Designing a nanobody against a bacterial OmpA-like domain

The target, a bacterial OmpA-like domain-containing protein: MYVNFDTDQTTIRPESEPTVAEVVTLLRQHPQLRLGVEGHTDNTGSPAHNRQLSQGRAQAVVAKLTQAGIATERLRAAGFGSDKPLVANDTEPHKAQNRRVELVKL

The starting nanobody: QVQLQESGGGLVQAGGSLRLSCAASGTISRFFSEGWYRQAPGKERELVAGIDDDGSTTYADSVKSRFTISRDNAKNTVYLQMNSLKPEDTAVYYCAAIQLERRLHLYWGQGTQVTVSS

The site joins a target helix, carrying E22, T25, L26 and Q29, to a loop at H30 and L33 and a strand from E102 to K105. The binder's CDR1, CDR2 and framework meet the helix and H30, while CDR3 reaches across to pair with the strand. Numbering is sequential along each chain and follows no antibody scheme.

All structures and binding effects here are computed, not measured. Mutations are always in the binder, and each candidate is compared with its parent, the best design so far.

1. The binder receives E101D, and the predicted outcome is no real change. Either acid at this CDR3 position only grazes target K105, so shortening the side chain probably has little to disturb. The parent stays.

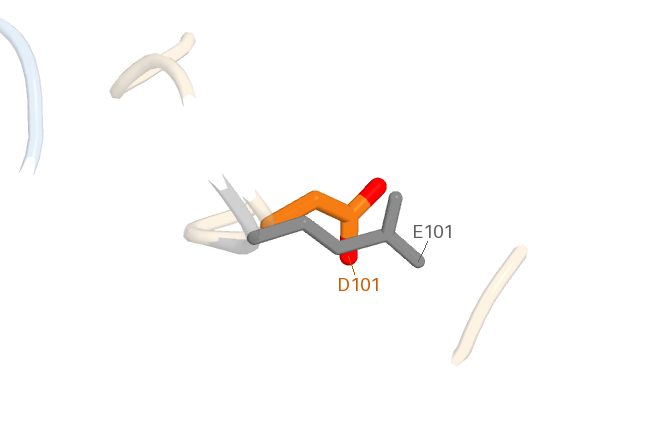
E101D, with the old side chain gray and the new one orange; target residues, blue in close-ups, are too distant to appear here. Throughout, dashed lines are the polar contacts of just the one model drawn; the discussion ignores those that don't recur across predictions.

2. For F32Y+S33N, the predicted call is better. In CDR1, Y32 rests against target L26 and H30, as phenylalanine does. Where serine hardly reaches the target, N33 packs against L26 and hydrogen-bonds to Q29 and H30. Its longer amide side chain plausibly suits this polar helix end, though neither mutation is tested alone. Elsewhere, binder R45 gains contact with target P18, binder Y37 loses its hydrogen bond to target E22, and binder L104 lets go of target M1. Both mutations are carried forward.

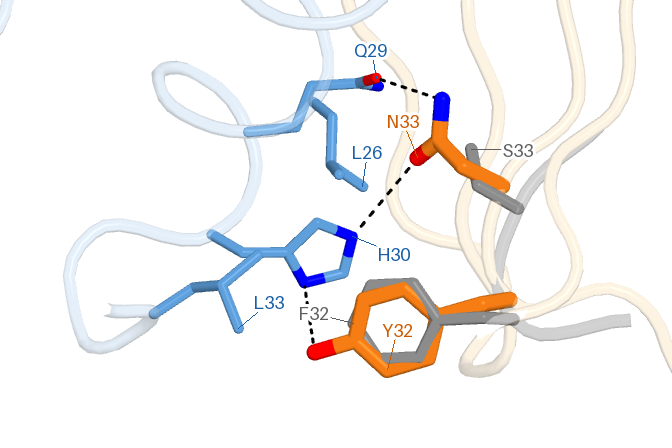
F32Y+S33N beside target L26, Q29, H30 and L33.

3. Applied to the parent, D52A is predicted to favor binding. The CDR2 aspartate lies against target H30, whereas alanine only brushes Q29 and H30. No new contact explains the gain; removing a charge that is costly to shield from water may help. This candidate becomes the parent.

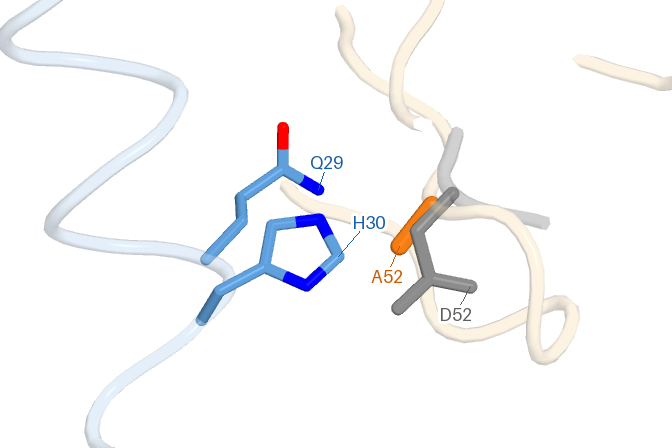
D52A beside target Q29 and H30.

4. Modelled binding after N33E is far worse than the parent's. Glutamate keeps a hydrogen bond to target H30 but gives up the bond to Q29 and the packing on L26. Binder Y32, Y37 and T58 also lose contacts, and a new salt bridge from binder R102 to target E38 does not compensate. A likely reason is that a carboxylate cannot donate hydrogen bonds and sits poorly beside leucine. N33 stays.

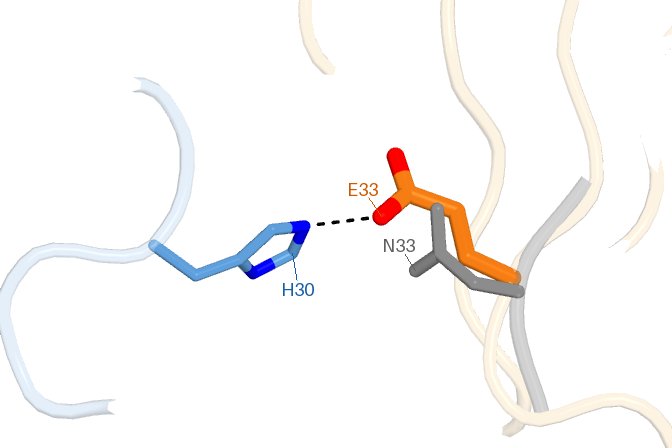
N33E near target H30, with the parent laid onto the candidate's pose.

5. Once Y32L is introduced, the binder is expected to be neither tighter nor weaker. Leucine preserves the packing against target L26 and H30, along with the parent's backbone hydrogen bond to H30. Hydrophobic bulk seems sufficient here, with or without a ring. The parent keeps Y32.

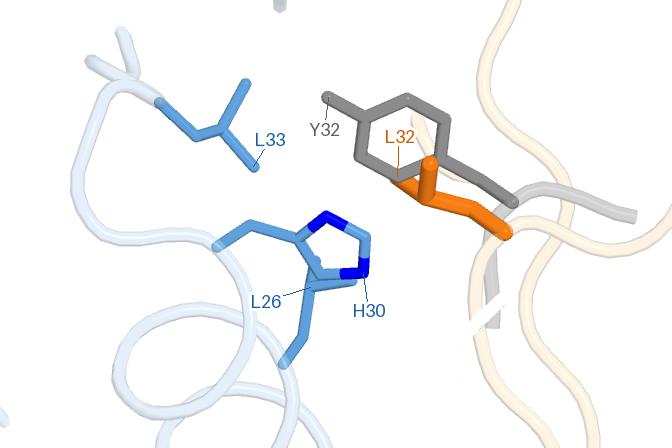
Y32L beside target L26, H30 and L33.

6. The mutation R30S is made, and computed binding is essentially unchanged. Neither residue at this CDR1 position has a lasting contact with the target, so the positive charge appears dispensable. The parent is retained.

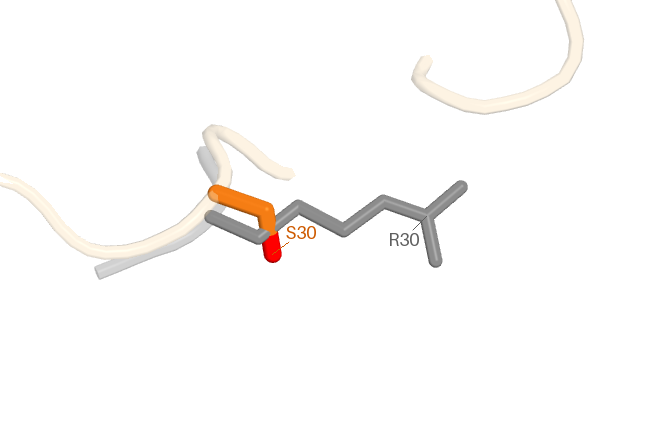
R30S, with no target residue near enough to draw.

7. For G50Y+L104D, the predicted call is far worse. In the parent, G50 of CDR2 skims target Q29, and L104 of CDR3 nestles against target L26 and L103 while pairing with the L103 backbone. The candidate cannot be placed reliably. A charge among leucines and crowding at binder position 50 are both possible causes. Neither mutation is kept.

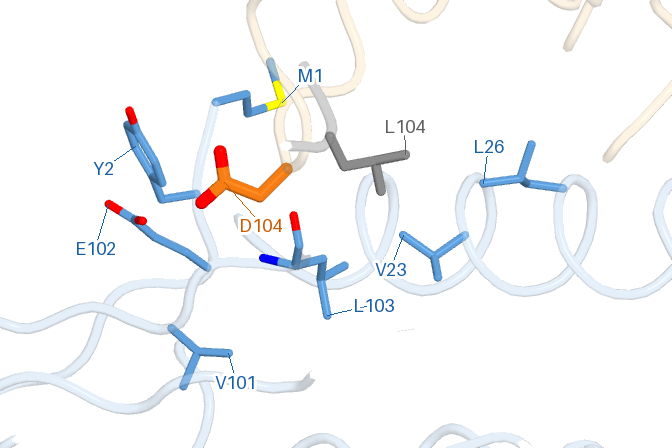
L104D laid onto the parent's pose, with target residues including V23, L26 and L103.

8. In the parent, A97R is predicted to disfavor binding strongly. This CDR3 alanine hydrogen-bonds through its backbone to target E22. Arginine might seem a natural partner for that acid, yet it finds no stable target contact. Binder Y32 also loses its packing on target L26 and H30, while other contacts form, including binder F31 with target L33. The long side chain may force the interface to shift. A97 stays.

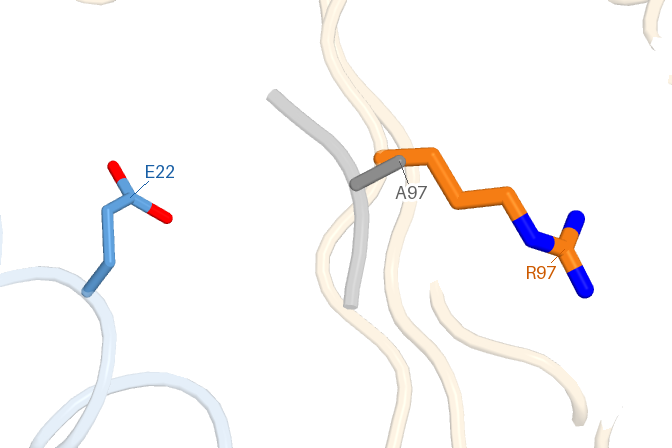
A97R near target E22.

9. Computed binding after D53Y is on par with the parent's. The CDR2 aspartate has only glancing contact with target H30, and tyrosine makes no persistent contact, suggesting a peripheral position. Binder W108 loses a hydrogen bond to target E22 at no evident cost. The mutation is not adopted.

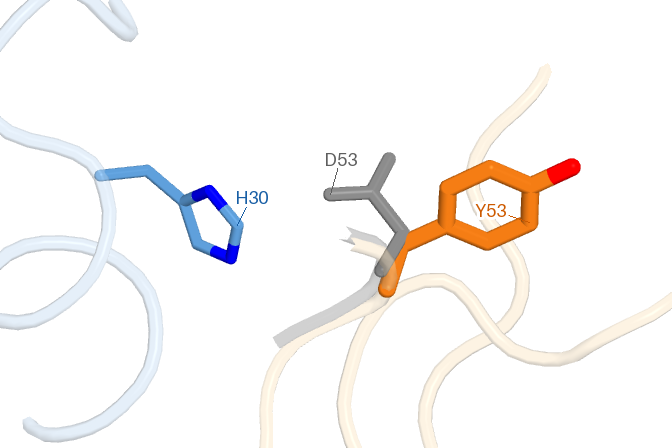
D53Y near target H30.

10. With A97Y+L104W, the nanobody becomes a far weaker binder in the prediction. The parent's A97 backbone bonds to target E22, and its L104 fits against target L26 and L103. No trustworthy arrangement emerges for the candidate. Both side chains grow considerably, so crowding is plausible, but either could be responsible. The parent stands.

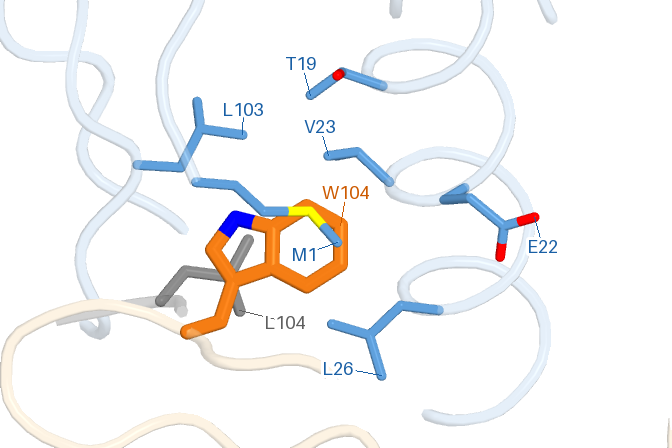
L104W among target M1, T19, E22, V23, L26 and L103.

11. The binder receives L100I+R103H+L104I, and the predicted outcome is a decline. Within CDR3, I100 keeps target K105 but trades L33 for L26. Binder H103 still lies against target E102 and V104, with a hydrogen bond replacing arginine's salt bridge to E102. Binder I104 retains leucine's contacts and adds target L35. The lost charge pair may matter, as may isoleucine's branching near the backbone; the effects cannot be separated. All three are dropped.

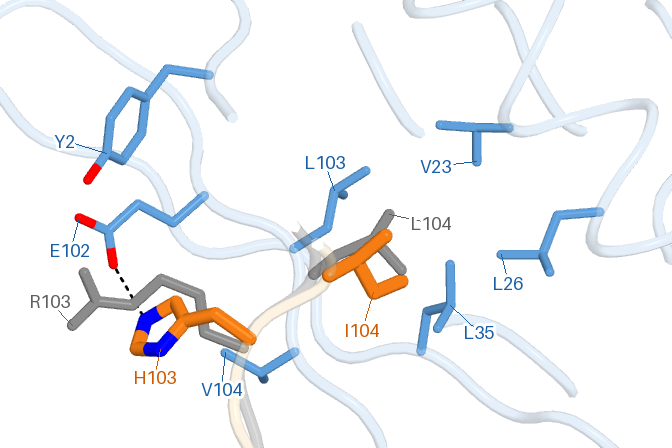
R103H+L104I with target residues including L26, L35, E102, L103 and V104.

12. For N33Y, the computed call is far worse. Tyrosine lies along target E22, T25 and Q29, abandoning asparagine's packing on L26 and hydrogen bonds to Q29 and H30. Binder Y37, D53 and T58 find new hydrogen bonds, but Y37 loses its bond to target T25, and binder L47 and T58 lose their packing on the helix. Together with N33E, this suggests that a compact, neutral amide suits the position. N33 stays.

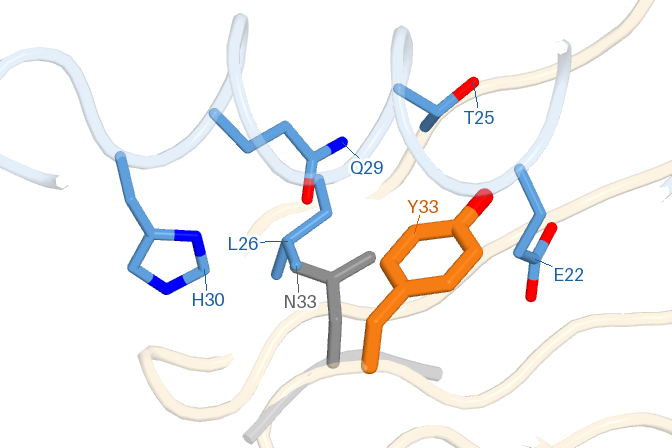
N33Y beside target E22, T25, L26, Q29 and H30.

13. Applied to the parent, Y32H+N33I+I51Y is predicted to disfavor binding heavily. The parent's Y32 and N33 engage target L26 and H30, while its I51, in CDR2, scarcely meets target Q29. The candidate's placement is too uncertain to assign contacts. Isoleucine cannot reproduce asparagine's side-chain hydrogen bonds, which offers one explanation, though the other mutations may contribute. None is retained.

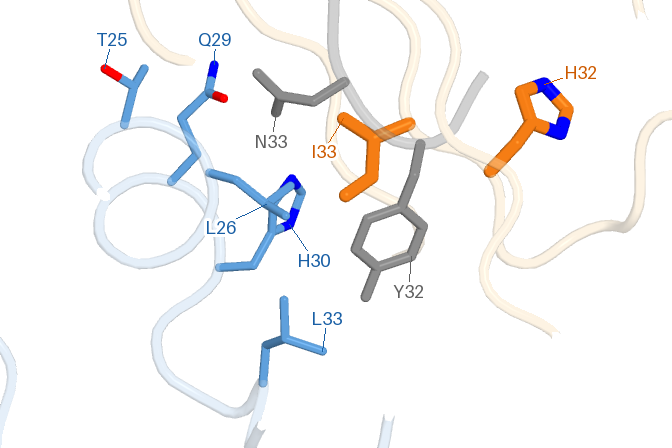
Y32H+N33I beside target T25, L26, Q29, H30 and L33.

14. Predicted binding after R30S+R102Y+L104Y is far better than the parent's. Binder Y102 keeps the backbone pairing with target K105 and adds packing on V104. Binder Y104 preserves leucine's contacts with target L26 and L103, extends to V23 and E22, and hydrogen-bonds to E22. A ring tipped with a hydroxyl seems well matched to a hydrophobic patch edged by an acid. The gain comes despite lost hydrogen bonds from binder Y32 to target H30 and from binder A97 and W108 to target E22. Since S30 makes no steady contact and is neutral alone, the tyrosines probably account for the gain, in unknown shares. All three mutations enter the parent.

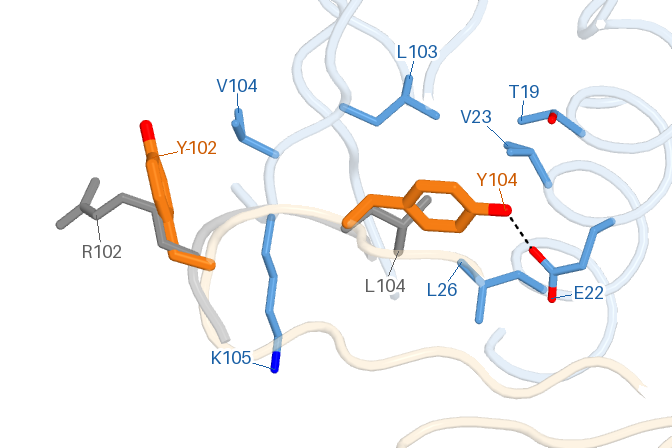
R102Y+L104Y with target residues including E22, V23, L26, L103, V104 and K105.

15. Once N33Y+I98L+Y102P is introduced, the binder is expected to be far weaker. In the parent, N33 bonds to target Q29 and H30, I98 leans on target E22, and Y102 pairs with target K105. The candidate has no dependable pose. N33Y is already harmful alone in an earlier parent, and proline, lacking a backbone NH, may disrupt strand pairing. The effect of I98L is unknown. The parent is unchanged.

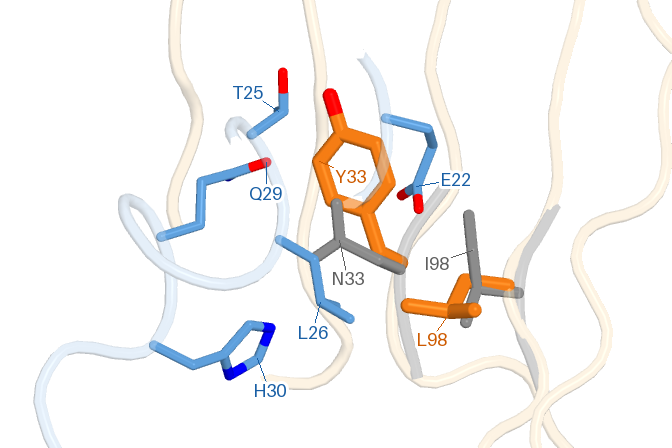
N33Y+I98L laid onto the parent's pose, beside target E22, T25, L26, Q29 and H30.

16. The mutation L100K is made, and the computed outcome is a steep decline. This CDR3 leucine sits against target L33, L35 and K105. With lysine, the binding geometry is unresolved. It would presumably bring a positive charge into a hydrophobic patch beside another lysine. L100 stays.

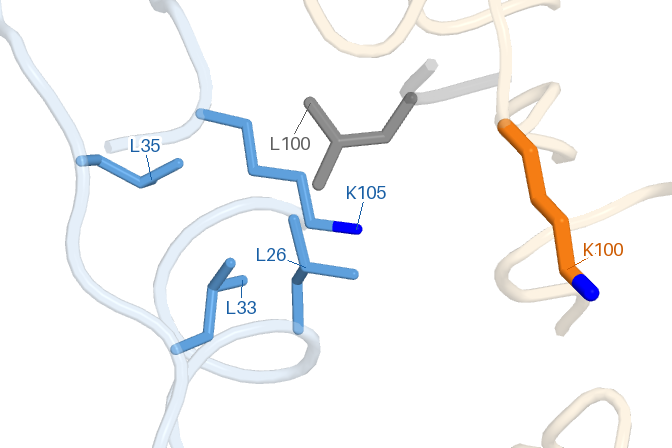
L100K laid onto the parent's pose, beside target L26, L33, L35 and K105.

The best design is candidate 14, carrying R30S+F32Y+S33N+D52A+R102Y+L104Y. It is predicted to bind far better than the start, and its interface is modelled with confidence.

Its sequence: QVQLQESGGGLVQAGGSLRLSCAASGTISSFYNEGWYRQAPGKERELVAGIADDGSTTYADSVKSRFTISRDNAKNTVYLQMNSLKPEDTAVYYCAAIQLEYRYHLYWGQGTQVTVSS

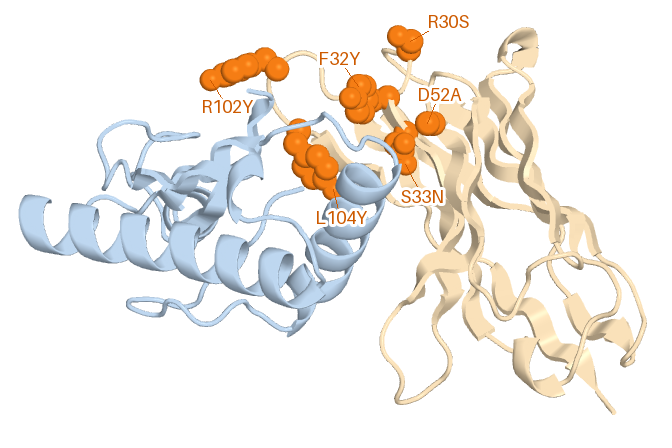
The final complex, with the target pale blue, the binder pale orange and side chains that differ from the start as orange spheres.

The predictions favor a binder that holds the target's helix and strand together. At the helix end, they favor hydrophobic bulk at binder position 32, where tyrosine and leucine perform alike, asparagine at 33 to bond with target Q29 and H30, and alanine over aspartate at binder position 52. Binder Y37, R45, L47, T58, I98, L106 and W108 line the rest of the helix.

Along the strand, the favored CDR3 pairs its backbone with target L103 and K105. It has leucine at 100 for the hydrophobic patch, arginine at 103 for target E38 and E102, and tyrosines at binder positions 102 and 104, supported as a pair. Binder positions 30, 53 and 101 tolerate the substitutions tried. The predictions argue against glutamate or tyrosine at 33, arginine at 97 and lysine at 100. Aspartate or tryptophan at 104 and proline at 102 are also suspect, though each appears only alongside other mutations.